The target was Odorant binding protein 53 from Pentatominae.

Target sequence: MQDYRVFVLLYVVFALFLNESYGAEDQVECNDPNSFRVLERCCNNIPDEELLTEEDKAAGLMCDQTVFGNRTAPLTNEERLELYECMDECFYKATQLLTADMKLNETALIAEYDTPLENFPQWKEPMAKAVKTCIEKNVVLDVKPEAKCKSGAYQFSNCFGVNLYLNCPPENRKMDDECTKAREILEKC

Starting minibinder sequence: MFLFHLALSILQYLLENPDPELDDPKDVEFIRRFAKKMFDEDLDISNPEKAKKAFEEFYEKYMKKYV

This is the structural model for those sequences.
């Protein structure tokens, strides 16, 4: 009478085992947005609420409508890259992180983290260093010639996330094997 | 924008995990804060099953189009 419950339980256990065995370690790559999850798992207490402003919300809404519109279909990887490059470019422009000629504004990017972090001094230098590193890397060179939106805003966002993780204050670092392996991979970026 | 990309990555990971009791509490709390700050959504994360349902509904309503 209850044989299907045993069958379902075995299936669920098997599926959980496969997911745990095959999923977590392979998601840490230099240019993969899924690598950003390691940042939250392995670097504690990032002041995310202080970094998200009402201007960010307004810019996000406007750029979402402009770039994504009313899309309902799943994206290919190529479509996703194009839309993310254009979304971040729109957002950076709307929040004055680009110059008039659509280049990354170093002064504005550095200042983005000063005022919101007045009460989080342990985060000011890690974030400023991440900004400086990503400016010095000149990430706009990673934008393909055929890209629709070429400012490098998306590439900067990715670079910043990686370098914020690498610059995580020592007292906020999680030091388990997963986080250590992720750091070793991301250091080579 | 890196926080938006981070939130999307975490949310997709949480939805892919078939057992919500194994979810990292930091990931769950990050999505709760993000949804509240950016979308004015109060996600019910009071237990793992409610949190999973809230994440599925939040994803469907706001985040699915980015994937």
């Amino acid at each position: 009478m209850q044989d299907y419950r045993v069958f379902v339980l075995l299936y669920v256990v098997f599926a959980l085992f496969l997911n745990e065995s095959y999923g977590a370690e392979d998601q840490v790559e230099c240019n993969d947005p899924n690598s950003f999850r390691v940042l939250e798992r392995c670097c504690n207490n990032i002041p995310d609420e202080e970094l998200l402003t009402e201007e960010d919300k307004a810019a996000g809404l406007m750029c979402d409508q402009t770039v994504f519109g009313n899309r309902t279909a799943p994206l290919t990887n190529e479509e996703r890259l194009e839309l993310y490059e254009c979304m971040d470019e729109c957002f950076y422009k709307a929040t004055q992180l680009l110059t008039a000629d659509m280049k990354l504004n170093e002064t504005a990017l550095i200042a983005e983290y000063d005022t919101p972090l007045e009460n989080f001094p342990q985060w000011k230098e890690p974030m400023a260093k991440a900004v400086k590193t990503c400016i010095e890397k000149n990430v706009v060179l990673d934008v393909k010639p055929e890209a629709k939106c070429k400012s490098g805003a998306y590439q900067f966002s990715n670079c910043f996330g990686v370098n914020l993780y690498l610059n995580c204050p020592p007292e906020n670092r999680k030091m388990d094997d997963e986080c250590t392996k992720a750091r070793e991979i991301l250091e080579k970026c | 924008m890196f926080l938006f990309h981070l939130a999307l990555s975490i949310l997709q990971y949480l939805l892919e995990n078939p057992d919500p009791e194994l979810d990292d509490p930091k990931d769950v709390e990050f999505i709760r804060r993000f949804a509240k700050k950016m979308f004015d959504e109060d996600l019910d994360i009071s237990n793992p099953e409610k949190a999973k349902k809230a994440f599925e509904e939040f994803y469907e309503k706001y985040m699915k189009k980015y994937v």

All structures and binding outcomes here were predicted from modeled complexes rather than measured.

After I10T/Q12N/L22A, the predicted affinity was far lower. On helix 1, binder I10 had rested against target R37 and E40, whereas the smaller threonine reached only R37. Binder Q12 had merely grazed the target, and loop residue L22 had no stable contact. The binder shifted, and its M1 and F2 lost some of their packing partners. No single replacement could be blamed, and the starting design remained the parent sequence.

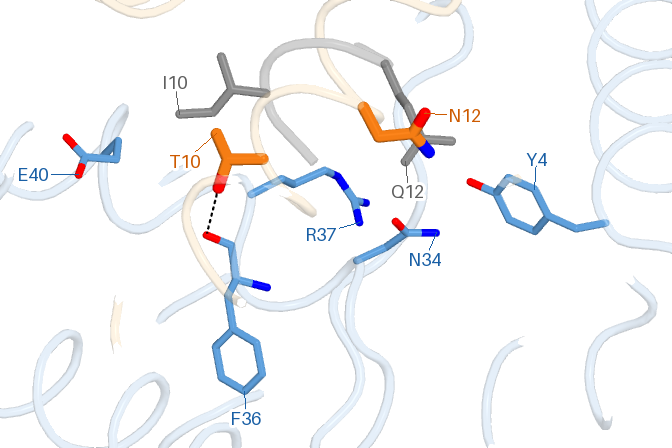
I10T and Q12N near target N34, F36, R37 and E40, with old side chains in gray, new ones in orange and target residues in blue. Only one of the repeated predictions is pictured each time, with dashes for its possible hydrogen bonds; a bond that most other predictions lack is treated as absent in the text.

Y13E/E16L/F30E seemed to diminish predicted affinity sharply, leaving no reliable bound structure. Binder Y13 had lain against target R37, and F30, on helix 2, against target E40 and D48, while E16 had no lasting contact. The mutant gave up two aromatic surfaces and probably put a negative charge beside two target acids.

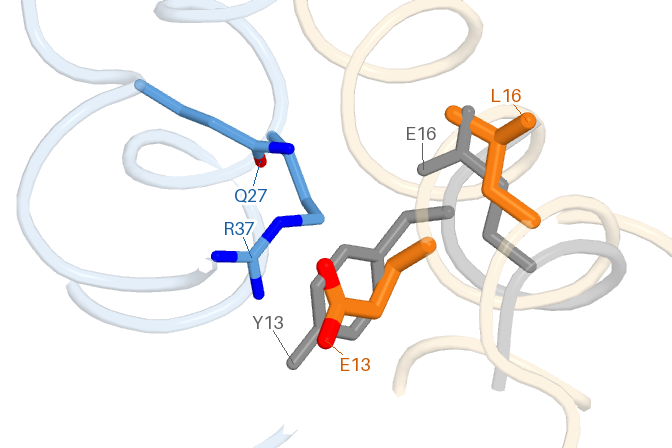
Y13E and E16L, overlaid on the earlier pose, with target Q27 and R37.

With F2H/E16L/K65Q, the binder was expected to bind far less tightly, and its placement became uncertain. Binder F2 had nestled against hydrophobic target F160 and L164, a poor setting for the more polar histidine. On helix 3, K65 had formed a salt bridge with target D64, which neutral glutamine cannot do. Either loss could have mattered, as could E16L.

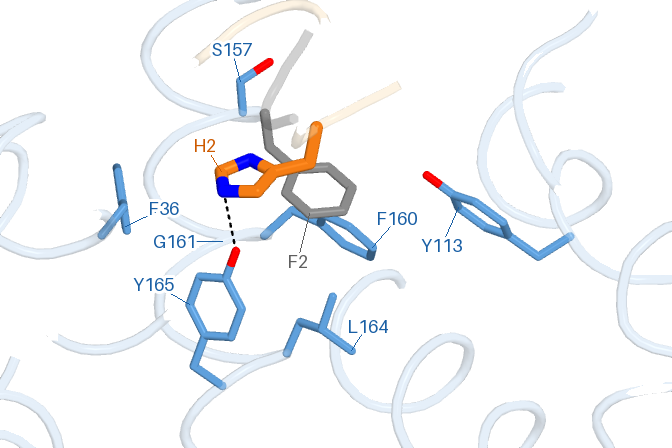
F2H among target F36, F160, G161, L164 and Y165.

Benchmarked against the parent sequence, the P18L mutant ranked far lower for predicted binding and had no dependable pose. This loop proline made no persistent target contact, so contacts did not explain the result. Its rigidity may have helped shape the loop after helix 1.

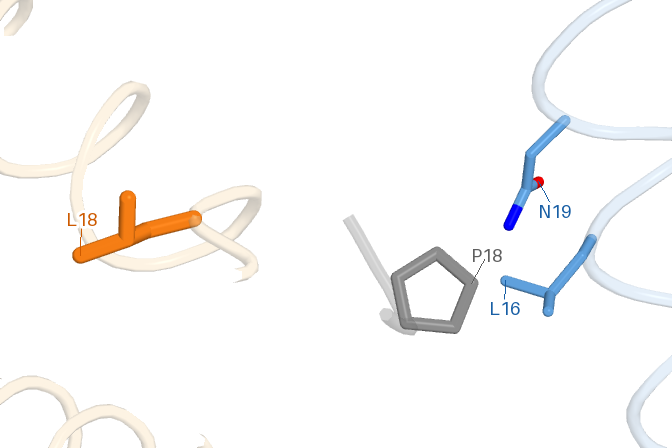
P18L, overlaid on the earlier pose, with target L16 and N19.

Per the model, binding after K65L moved steeply downward, and the binder could not be placed with confidence. Leucine cannot replace the lysine's salt bridge to target D64. Because this replacement came alone, it suggested that position 65 needed a positive charge.

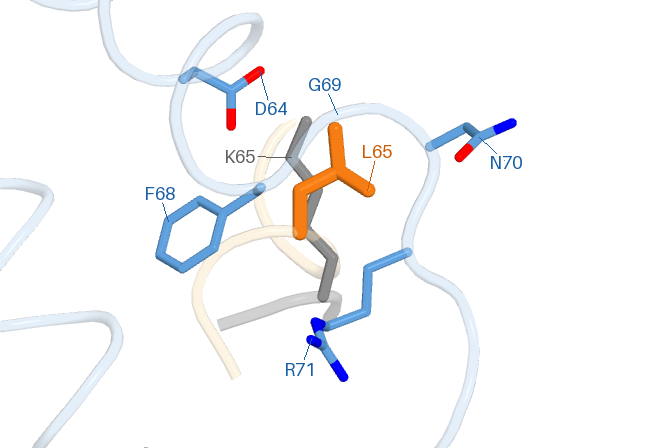
K65L beside target D64, F68, G69 and R71.

The computed comparison of K65R with the parent sequence came out in the mutant's favor. Arginine kept the salt bridge to target D64 and added hydrogen bonds to the backbone of target G69 and R71. Its broad guanidinium group offers several donors, which probably let it hold the acid and the neighboring loop at once. This mutant became the parent sequence.

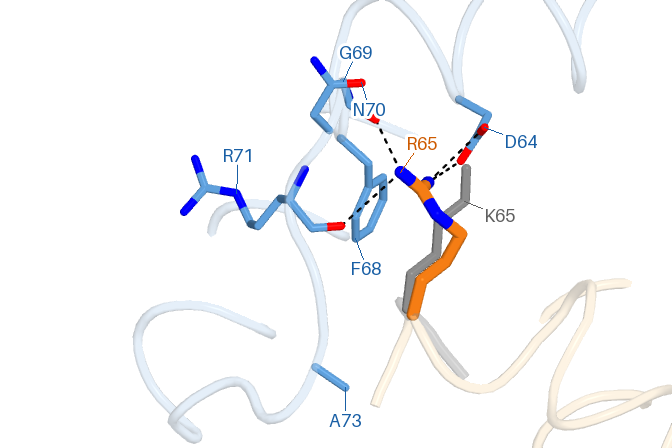
K65R beside target D64, G69, R71 and A73.

After S9A/R33K, the predicted affinity was higher. On helix 1, binder S9 had hydrogen-bonded to the backbone of target N34, whereas alanine sat against target P33 and R37. On helix 2, lysine preserved the arginine's salt bridge to target D48 and its contact with E49. Alanine's nonpolar methyl group and preference for helices may have helped, although neither replacement was tested alone. Both were carried forward.

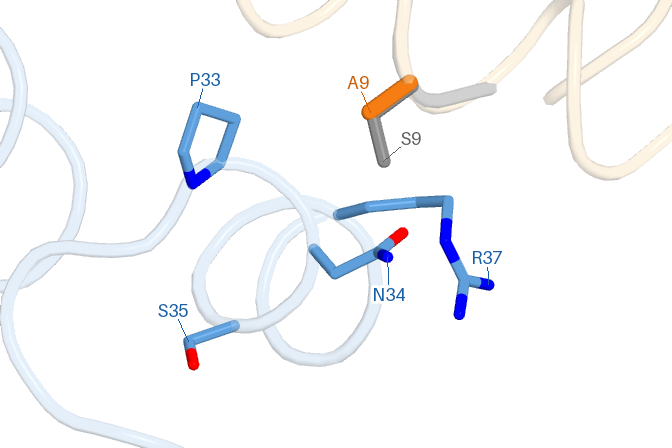
S9A near target P33, N34 and R37.

I10T/K26D seemed to weaken predicted affinity greatly. Binder K26, on helix 2, had formed a salt bridge with target E40 and hydrogen bonds to the backbone of E40 and C43. Aspartate, short and oppositely charged, lost these and only brushed target N45. The pose shifted, and binder T10 met target E40 instead of R37. Charge reversal was a plausible cause, but I10T had now appeared in two much weaker mutants.

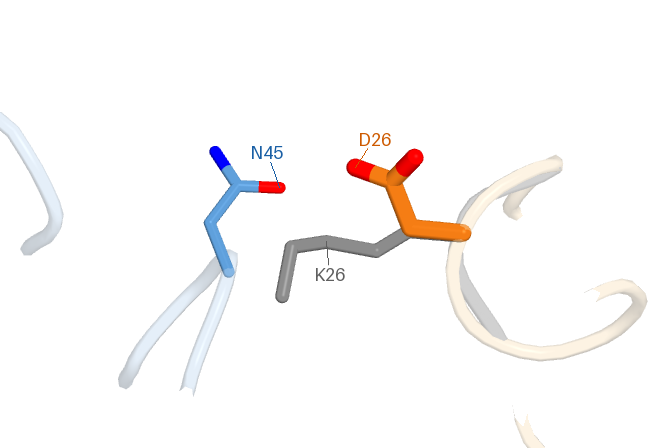
K26D near target N45, with the old binder overlaid on the new pose.

With R32P/K64R, the binder was expected to bind about as tightly as before. Position 32, on helix 2, had no stable target contact with either residue, and position 64, on helix 3, only skimmed target A73. Their peripheral location may explain the tolerance, although proline usually strains a helix. The parent sequence stayed unchanged.

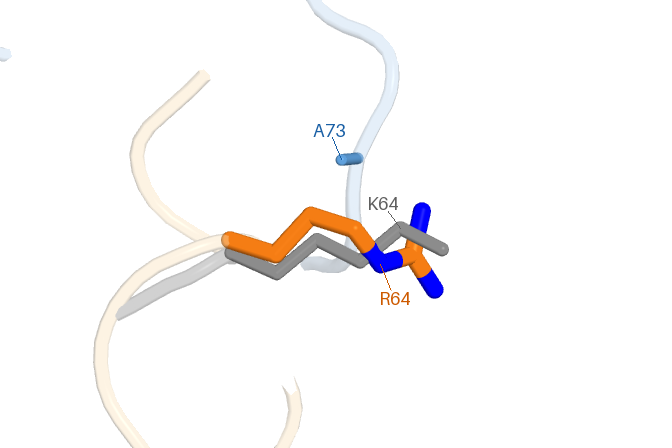
K64R beside target A73.

Set against the parent sequence, H5V/L8M/V67M ranked far lower for predicted binding. On helix 1, binder H5 had fitted among target P33, Y84, D88 and Y154 and hydrogen-bonded to D88. Valine, with neither a ring nor a polar group, retained only packing against D88, and the binder shifted. L8M lost a faint contact with target Y84, while terminal M67 kept its backbone hydrogen bonds to target L75 and R80. The histidine thus seemed the likeliest costly loss.

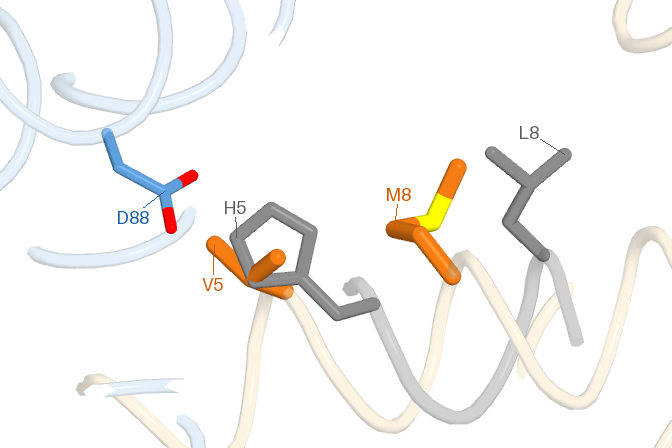
H5V and L8M with target D88, the old binder overlaid on the new pose.

In the model, binding after Y13S/R65S/Y66K dropped sharply. Binder S13 scarcely reached target R37, which the tyrosine had covered. S65 touched target R71 but lost the bonds to target D64 and the G69 backbone. Binder K66 formed its own salt bridge to D64 and still contacted target F68 and Y84. A positive charge one position along apparently could not make up for the combined losses.

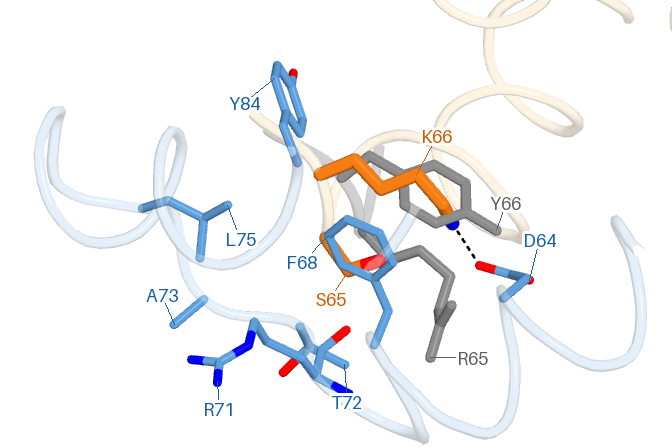
Y66K and R65S near target D64, F68, R71 and Y84.

For F2Y/K33L/K64Q, the prediction was better binding than for the parent sequence. Binder Y2 kept the phenylalanine's contacts with target S157, F160, G161 and L164. L33 gave up the salt bridge to target D48 but lay against D48, E49 and L52, while Q64 remained marginal. Elsewhere, binder D24 gained a salt bridge to target R41. Extra hydrophobic contact with L52 may have contributed, but the credit could not be divided. All three replacements entered the parent sequence.

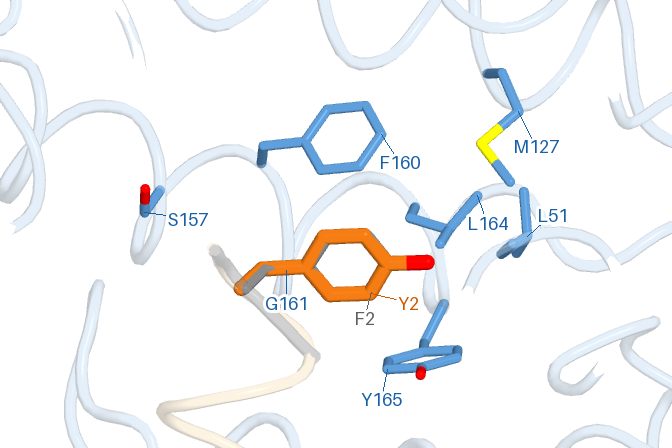
F2Y among target S157, F160, G161 and L164.

After F30L/L33H/F34L, the predicted affinity was far lower, with no trustworthy pose. These helix 2 residues had together covered target D48, E49 and L52. Shrinking both phenylalanines and making position 33 more polar probably eroded that face, and may also have loosened the binder's fold.

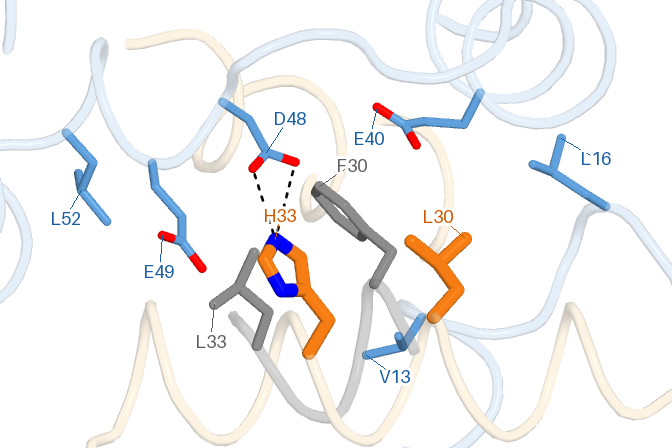
L33H and F30L near target E40, D48, E49 and L52.

Y2F/R65T seemed to reduce predicted affinity severely. The binder adopted a different pose, in which F2 kept target F160 but lost S157, G161 and L164, and T65 had no lasting contact. Phenylalanine at position 2 had served in earlier parent sequences, so suspicion fell mainly on losing the arginine's bonds to target D64, G69 and R71.

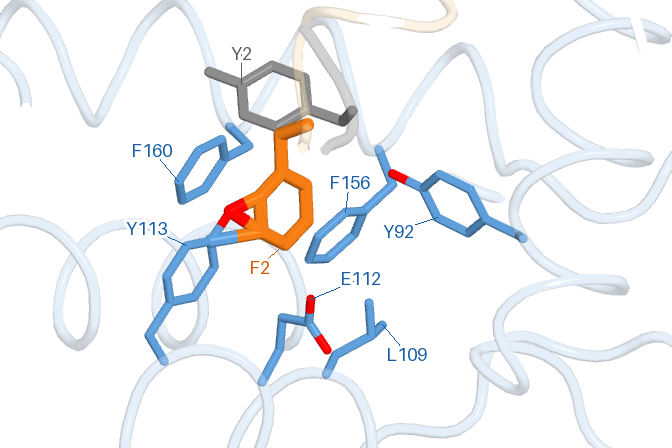
Y2F near target Y92, Y113, F156 and F160, with the old binder overlaid on the new pose.

With K26H/Q64N, the binder was expected to bind less tightly. Binder H26 still touched target E40 and hydrogen-bonded to N44, but lacked the lysine's salt bridge and backbone bonds. Binder N64 lost only a glancing contact with target A73. The decline was milder than with I10T/K26D, consistent with a largely neutral residue suiting this acidic site better than a negative one.

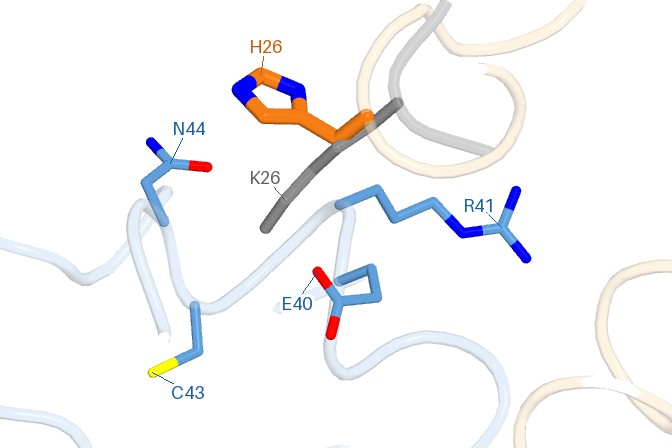
K26H beside target E40, R41, C43 and N44.

Compared with the parent sequence, M1F/L3V/F30I ranked far lower for predicted binding. Binder M1 had reached target M87, D88, F91 and Y92, whereas phenylalanine met only F91. V3 kept target L52 but lost L51, and I30 touched target E40 instead of D48. All three remained hydrophobic, suggesting that shape and reach mattered too.

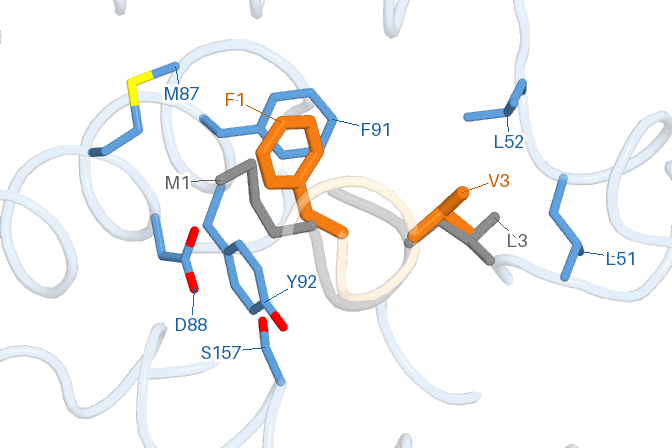
M1F and L3V near target L51, L52, M87, D88, F91 and Y92.

The best design was therefore the F2Y/K33L/K64Q mutant. Relative to the start it carried F2Y/S9A/R33L/K64Q/K65R, and it was predicted to bind far better, with a confidently modeled interface.

Final sequence: MYLFHLALAILQYLLENPDPELDDPKDVEFIRLFAKKMFDEDLDISNPEKAKKAFEEFYEKYMQRYV

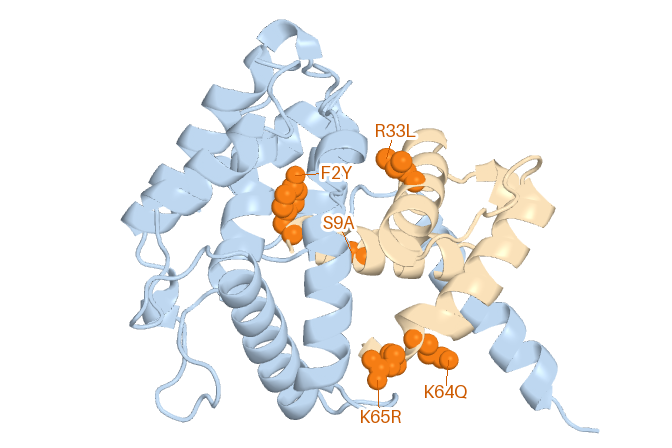
The final complex, with the target in pale blue, the binder in pale orange and side chains that differ from the start as orange spheres.

Overall, the predictions favored hydrophobic packing at the binder's N-terminus: flexible methionine at position 1 against target M87, F91 and Y92, tyrosine or phenylalanine at 2 against F160 and L164, and leucine at 3 against L51 and L52. Along helix 1, they favored histidine at 5 for target D88, and alanine at 9, isoleucine at 10 and tyrosine at 13 around target R37. On helix 2, the preferred residues were lysine at 26 for target E40 and a bulky nonpolar face at 30, 33 and 34 over target D48, E49 and L52. The clearest preference was a positive charge at 65, best supplied by arginine, which engaged target D64 and the adjacent loop backbone.

The models argued against neutralizing position 65 or putting leucine in place of binder P18. Less directly, since these replacements came in groups, they also argued against placing acids near target E40 and D48 or shrinking the side chains that covered the target.